Interviewer: What is the target?

Designer: It is an AraC family two-component transcriptional regulator from Alcaligenaceae, or possibly one domain of it. The site is mostly helical, a hydrophobic patch bordered by charged side chains and a short loop.

Interviewer: Here is the target sequence: MSYVSPIIHPEESNEQNVLLAIKQHIASGPATLNLDELSQAIGISKKRISSIFRKQLGISATQFLRDERMRRAQRLLVQTSLDIRTIAQTLGYSSSANFSNAFRDYVGMSPSDFRDKAPMASITALQGSTRWSSSDF

And here is the starting design, a 65-residue minibinder: MEEELENMSKEELERLFRRMQEYMKRTGGPPLNFDLDTEEGREKFRNYLKMKFFLDPDFPRFVLQ

Predicted complex (target, then binder):
């Protein structure tokens, strides 16, 4: 979904419009998600995107995007029975080895090991309970 | 969800922030640094949470449970 391209008028290129474009692009599930890809996809400079992440979200754009990419990997590992090769392909990695190396570097264990250990955490994080509050500790 | 975040007290945001930091540490995520003693810092944290919750509807379950 390539939906943004020179959407920016100076007066209408306020930070909120850029944040919306960023949010929509990330939500579309792009195969490769990094600052370069995001910049090209929405037509906004990397410098501007980085500034907006810092100003509006208080965090590094690069770290946010890497975290999102690896969280998608973790969700696929826990919530599906797709094999590792298929997950790597879904996320746009050229090989399962490249995916496994990136995943291990981020998470500290292989995708297979994560899947084997994740069922305990997912099971204890039960459905049927919705909401969050200050008393929830 | 966004209304709930806007209505949280400073103390509620601080509790959620600690749980988020623990979650990030446990899962290999980046360290989070928000200055919750300032209104600006609280607003940035709320904005961060809105983005995270939008991108992953299951995210609150992993953090709150």
């Amino acid at each position: 979904m390539s939906y943004v391209s020179p959407i920016i008028h100076p007066e209408e290129s306020n930070e909120q419009n850029v944040l919306l474009a960023i949010k929509q692009h990330i939500a579309s599930g792009p195969a490769t998600l990094n600052l370069d890809e995001l910049s090209q996809a929405i037509g906004i400079s990397k410098k501007r995107i980085s500034s907006i992440f810092r100003k509006q979200l208080g965090i590094s754009a690069t770290q946010f995007l890497r975290d999102e990419r690896m969280r998608r990997a973790q969700r696929l590992l826990v919530q599906t029975s797709l094999d590792i090769r298929t997950i790597a392909q879904t996320l746009g990695y050229s090989s399962s080895a490249n995916f496994s190396n990136a995943f291990r570097d981020y998470v500290g264990m292989s995708p297979s090991d994560f899947r084997d250990k994740a069922p305990m955490a997912s099971i204890t994080a039960l459905q049927g309970s919705t909401r969050w509050s200050s008393s929830d500790f | 969800m966004e209304e709930e975040l806007e209505n949280m007290s400073k103390e509620e945001l601080e509790r959620l922030f600690r749980r988020m930091q623990e979650y990030m540490k446990r899962t290999g995520g980046p360290p989070l640094n928000f200055d919750l003693d300032t209104e600006e810092g609280r607003e940035k944290f709320r904005n961060y949470l809105k983005m995270k919750f939008f991108l992953d509807p299951d995210f609150p379950r992993f953090v709150l449970q």

How do they fit together?

Designer: Every structure and change in binding here is computed, not measured. The binder's third helix lies across target Lys23, Ile59 and Phe64, while its second helix meets target Arg71. Each design is compared with the best so far, the working design.

Interviewer: Does mutating the binder's phenylalanine 54 to isoleucine make it bind more strongly?

Designer: No, it is predicted to be far weaker. Phe54 rests against target Lys23, and with isoleucine no reliable complex emerges. A branched side chain may cover the lysine's hydrocarbon stem less well than a flat ring.

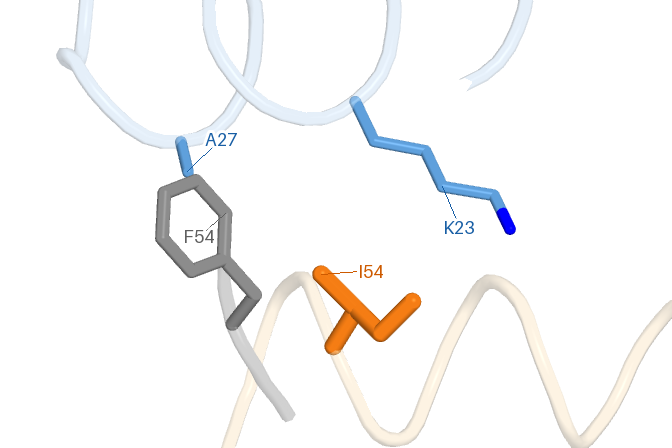
Phenylalanine 54 to isoleucine, with the old side chain gray, the new one orange, and target Lys23 and Ala27 blue. The close-ups each come from a single predicted structure, whose polar contacts are dashed; some don't hold up in repeat predictions, and the text doesn't count them.

Interviewer: How would binding shift with asparagine 47 to leucine?

Designer: It would likely weaken sharply. Asn47 hydrogen-bonds to the backbone of target Gln56. Leucine is similar in size but cannot make that bond, which may be why the binder's placement becomes uncertain.

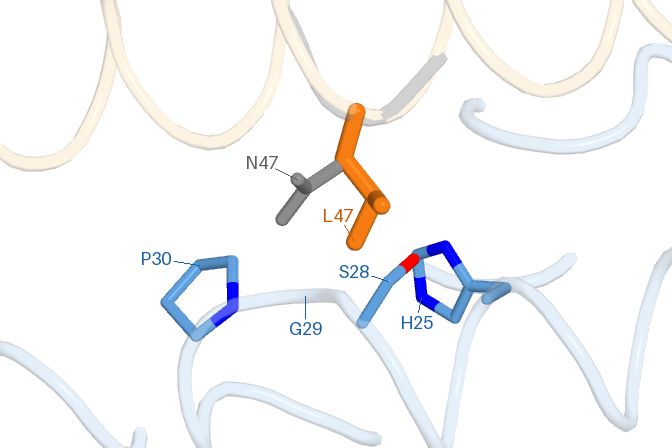
Asparagine 47 to leucine, old binder overlaid on the new pose, near target His25, Ser28 and Pro30.

Interviewer: How do phenylalanine 34 to tyrosine and glutamate 43 to arginine affect the bound state?

Designer: It is predicted to be stabilised, and this becomes the working design. Tyr34 keeps the ring's contact with target Gly58 and adds a hydrogen bond to the Leu57 backbone. Where Glu43 has no lasting partner, Arg43 bonds to target Gln56 and the Lys55 backbone. Both mutations supply hydrogen-bond donors, so neither takes sole credit.

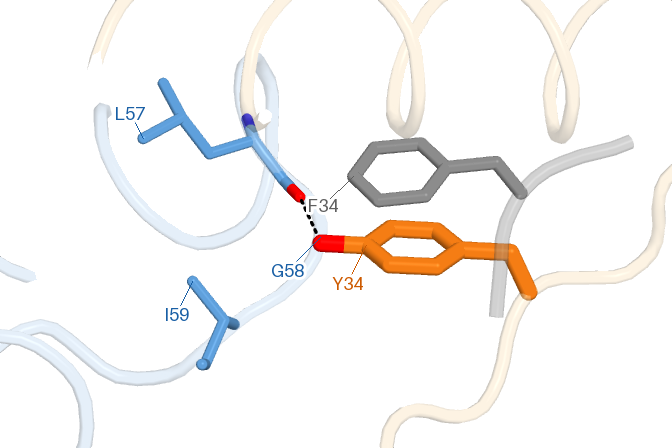
Phenylalanine 34 to tyrosine, beside target Leu57, Gly58 and Ile59.

Interviewer: Is lysine 44 to aspartate, with proline 57 to isoleucine, harmful or helpful?

Designer: Very harmful in the prediction, leaving no dependable pose. Lys44 lies against target Leu57 and Gly58, while binder Pro57 grazes target Trp132. Aspartate may repel nearby backbone oxygens, or losing proline may reshape the binder's fourth helix.

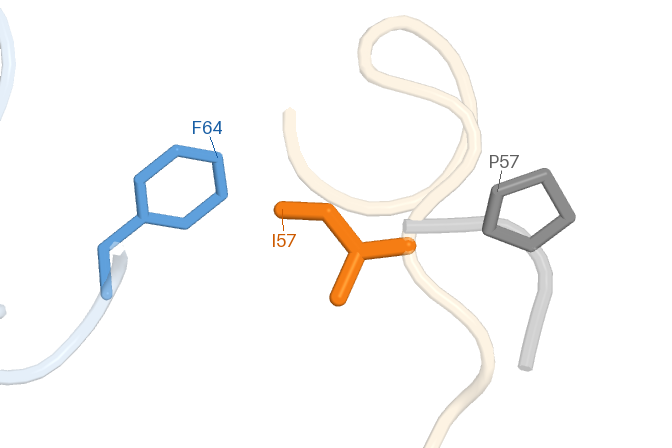
Proline 57 to isoleucine, old binder overlaid on the new pose, near target Phe64.

Interviewer: What happens to affinity with methionine 24 to arginine?

Designer: Predicted affinity rises, and the mutation is carried forward. Met24 only brushes target Asp67 and Arg71, whereas Arg24 forms a salt bridge with Asp67, plausibly the source of the gain. The binder shifts, and its Gly29 gains a backbone hydrogen bond with target Tyr106, though its Pro30 and Lys52 let go of Asp67.

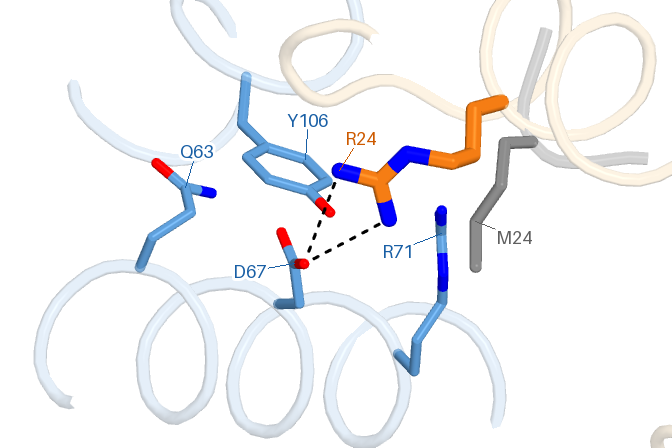
Methionine 24 to arginine, among target Gln63, Asp67, Arg71 and Tyr106.

Interviewer: Is a design with lysine 44 to arginine and lysine 52 to arginine stronger?

Designer: No, it is predicted to be equivalent, so the lysines stay. Arg44 adds a hydrogen bond to the target's Lys55 backbone. Arg52 keeps the bridge to target Glu68 and now touches Arg71, but their like charges remain close.

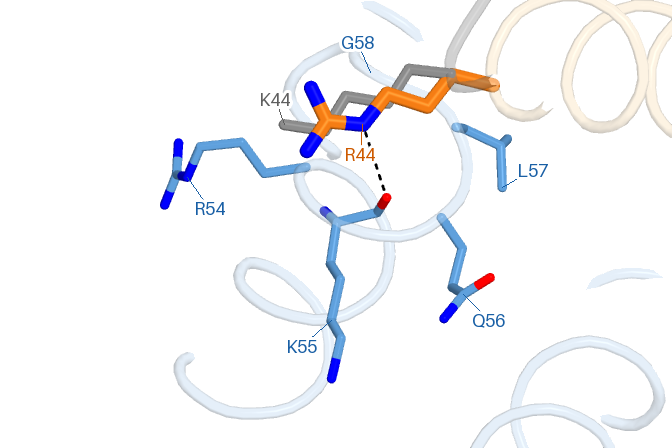
Lysine 44 to arginine, beside target Arg54 through Gly58.

Interviewer: How would binding shift with lysine 44 to threonine and aspartate 58 to histidine?

Designer: It would probably not shift, and neither is kept. Thr44 still meets target Leu57 and Gly58, suggesting that positive charge is optional there. His58 reaches target Gly128, where Asp58 has no steady contact. Binder Phe62 gains target Ala125, but binder Asn47 slips off Leu57.

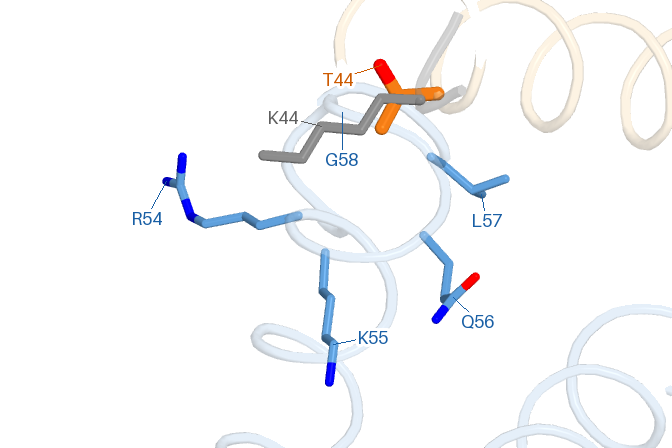
Lysine 44 to threonine, beside target Arg54 through Gly58.

Interviewer: What does asparagine 47 to isoleucine do to the bound state?

Designer: The modelled complex is greatly destabilised, with no trustworthy arrangement. Asn47 touches target Leu57 and bonds to the Gln56 backbone. Like leucine, isoleucine lacks a polar group for that bond.

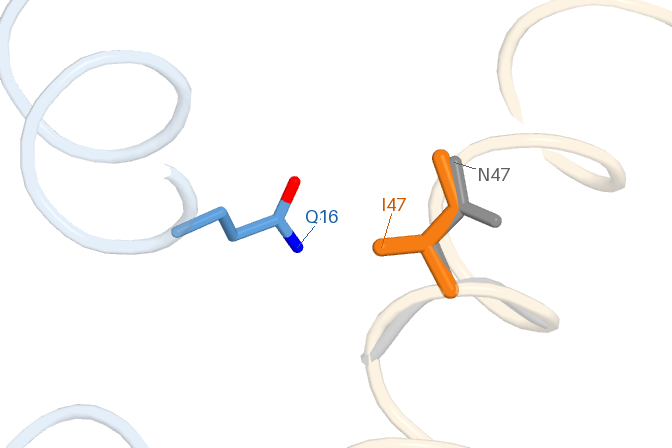
Asparagine 47 to isoleucine, old binder overlaid on the new pose, near target Gln16.

Interviewer: Does arginine 24 to serine help or harm?

Designer: It is predicted to do great harm. Serine appears too short to reach target Asp67 and has no charge to offer it. The binder moves, losing hydrogen bonds to target Gln74 and Tyr106. Its Pro30 and Lys52 return to Asp67, evidently without making up the loss.

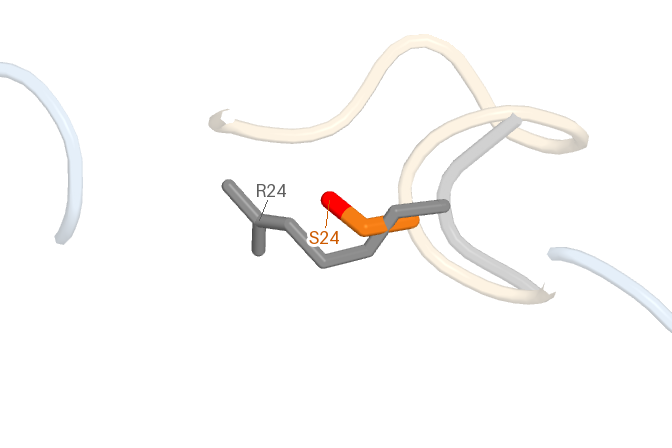
Arginine 24 to serine, old binder overlaid on the new pose, with no target residue nearby.

Interviewer: Where does affinity go with arginine 24 to proline and tyrosine 48 to arginine?

Designer: Computed affinity falls steeply, and the pose is unresolved. Proline removes the bridge to target Asp67 and may distort the binder's helix. Arginine puts a charge where Tyr48 covers hydrophobic target Ile59 and Phe64. Either could be responsible.

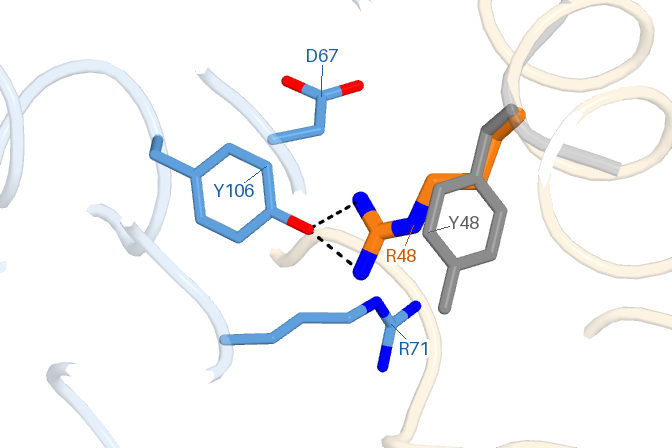
Tyrosine 48 to arginine, old binder overlaid on the new pose, near target Asp67, Arg71 and Tyr106.

Interviewer: Does asparagine 47 to serine give a stronger binder?

Designer: No, a far weaker one is predicted, with no convincing fit. Serine is polar but shorter, so bonding to target Gln56 while touching Leu57 probably takes asparagine's reach and geometry too.

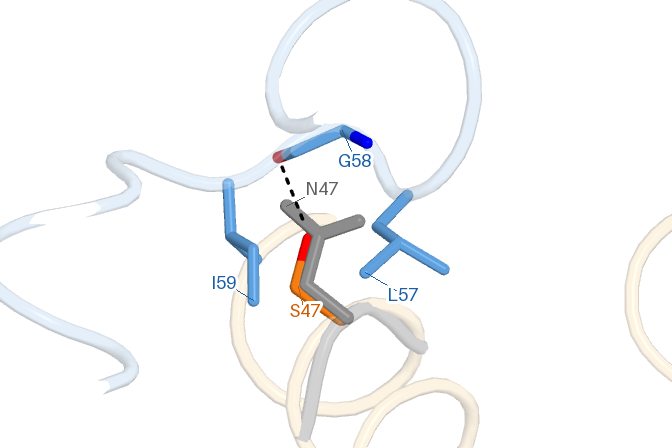
Asparagine 47 to serine, old binder overlaid on the new pose, near target Leu57, Gly58 and Ile59.

Interviewer: How would binding respond to arginine 43 to threonine plus methionine 51 to aspartate?

Designer: It would likely weaken greatly, and no clear docking remains. Arg43 bonds to target Lys55 and Gln56, and Met51 nestles among target Lys23, Leu57 and Phe64. Threonine may fall short, and aspartate would bury a charge, but their effects cannot be separated.

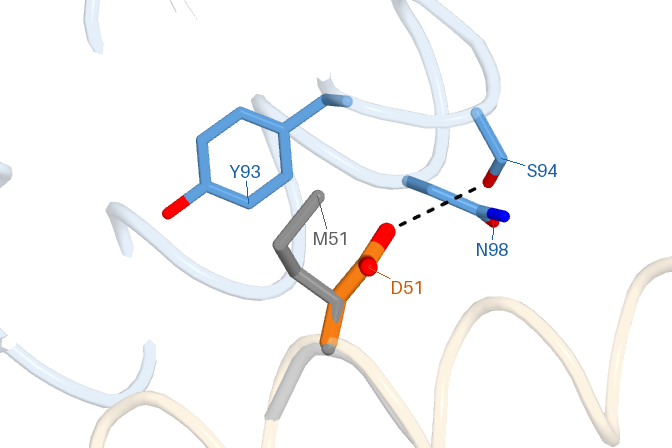
Methionine 51 to aspartate, old binder overlaid on the new pose, near target Tyr93, Ser94 and Asn98.

Interviewer: How would you characterise the impact of proline 60 to arginine?

Designer: The predicted bound state is stabilised, and Arg60 joins the working design. Neither residue holds a steady target contact, so direct contacts do not explain it. The effect may be indirect, since binder Thr27, Gly28 and Leu32 gain contacts with target Arg71, Tyr106 and Ile59, respectively.

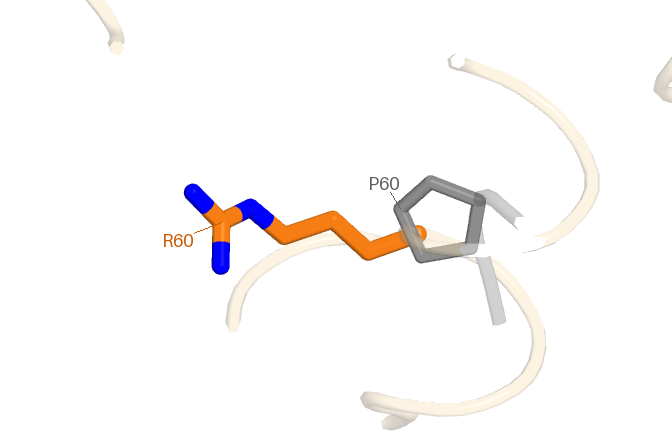
Proline 60 to arginine, with no target residue close enough to draw.

Interviewer: Is tyrosine 48 to leucine harmful or helpful?

Designer: Neither. It is predicted to be roughly neutral, so tyrosine stays. Leucine loses target Ile59 but keeps Phe64, suggesting that a smaller hydrophobic group can serve. Elsewhere, binder Tyr23 releases target Arg71, while binder Lys52 gains a bridge to target Asp67.

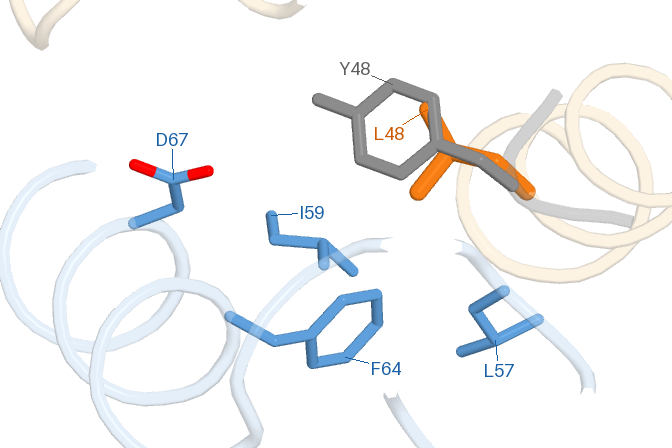
Tyrosine 48 to leucine, among target Leu57, Ile59, Phe64 and Asp67.

Interviewer: What happens to affinity with glutamine 65 to tryptophan?

Designer: Expected affinity holds steady, and glutamine remains. At the binder's tip, Gln65 only skims target Arg131 and Trp132, and the larger ring finds no lasting partner.

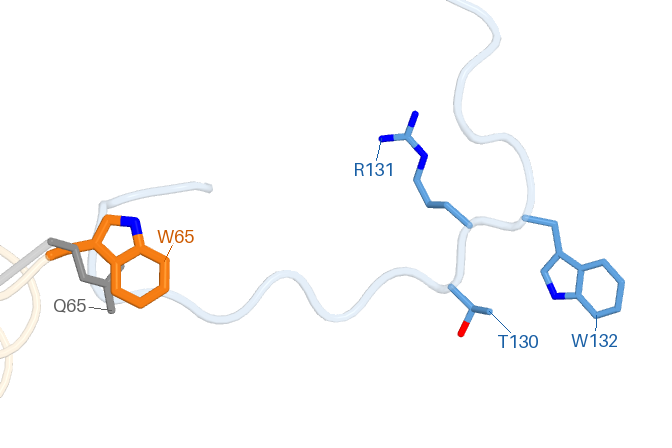
Glutamine 65 to tryptophan, near target Thr130, Arg131 and Trp132.

Interviewer: Is binding stronger with arginine 24 to methionine and phenylalanine 54 to aspartate?

Designer: No, it is predicted to be weaker. Asp54 forms a salt bridge with target Lys23 but gives up the ring's contact with Ala27. Met24 forfeits the bridge to target Asp67, and the new charge pair apparently does not cover the combined losses.

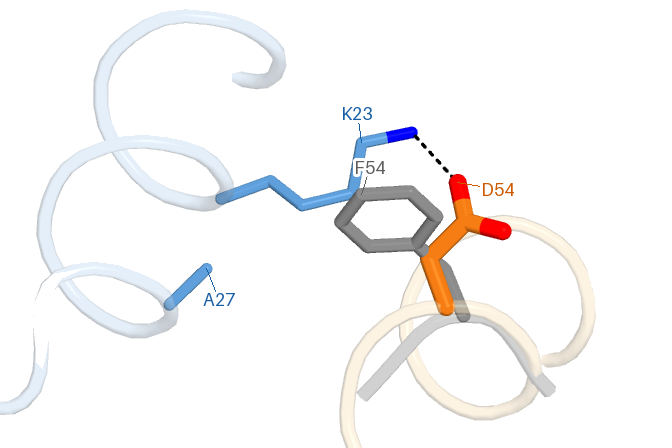
Phenylalanine 54 to aspartate, beside target Lys23 and Ala27.

Interviewer: How would binding shift with glutamate 2 to aspartate and arginine 24 to methionine?

Designer: It would likely weaken. Glu2 bridges to target Lys23, which the shorter aspartate scarcely reaches. The bridge to target Asp67 goes too, and the binder repositions. The earlier comparison of methionine with arginine implicates position 24, while the share of position 2 is unknown.

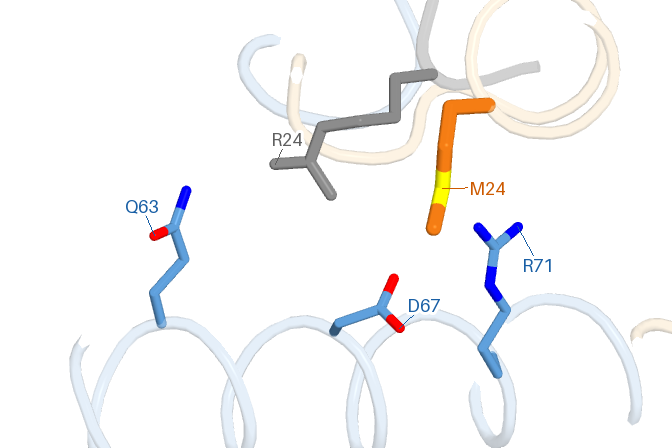
Arginine 24 to methionine, near target Gln63, Asp67 and Arg71.

Interviewer: How does methionine 51 to glutamate affect the bound state?

Designer: It is severely destabilised in the prediction, with no credible pose. Glutamate has nearly methionine's length, so the likely problem is a charge against target Leu57 and Phe64, even with target Lys23 nearby.

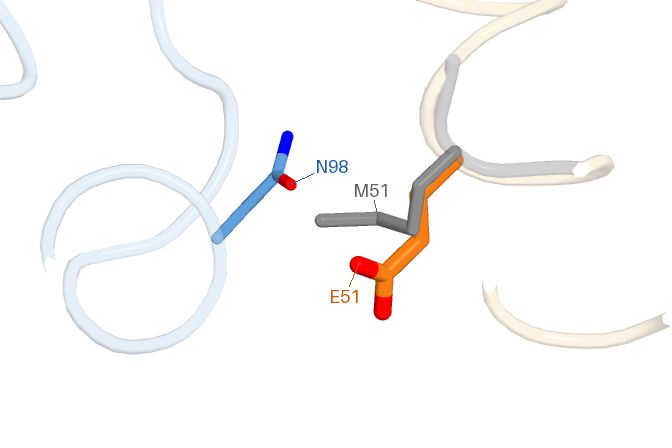
Methionine 51 to glutamate, old binder overlaid on the new pose, near target Asn98.

Interviewer: Which design comes out best overall?

Designer: The one carrying Arg24, Tyr34, Arg43 and Arg60. It is predicted to bind far better than the start, with a confidently modelled interface: MEEELENMSKEELERLFRRMQEYRKRTGGPPLNYDLDTEEGRRKFRNYLKMKFFLDPDFRRFVLQ

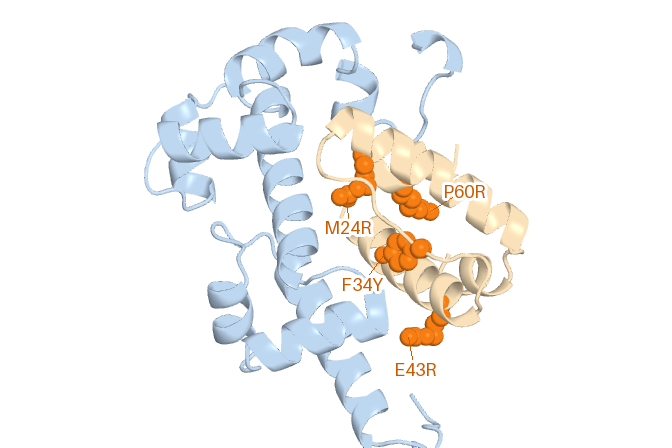
The final complex, with the target pale blue, the binder pale orange and the mutated side chains as orange spheres.

Interviewer: So what does this target want from a binder?

Designer: The predictions favour a hydrophobic centre, with binder Met51, Leu55 and either tyrosine or leucine at 48 against target Phe64, and binder Phe54 over target Lys23. Beside it, they favour hydrogen-bond donors facing the target backbone from Lys55 to Leu57, supplied by Asn47 and by Tyr34 and Arg43 as a pair. On the charged side, they favour Arg24 reaching target Asp67. Arg60 also helps, apparently indirectly.

They argue against an acid at binder position 51, isoleucine at 54, a hydrophobic or shorter residue at 47, and giving up arginine at 24. Extra contacts at the margins do not necessarily improve predicted binding.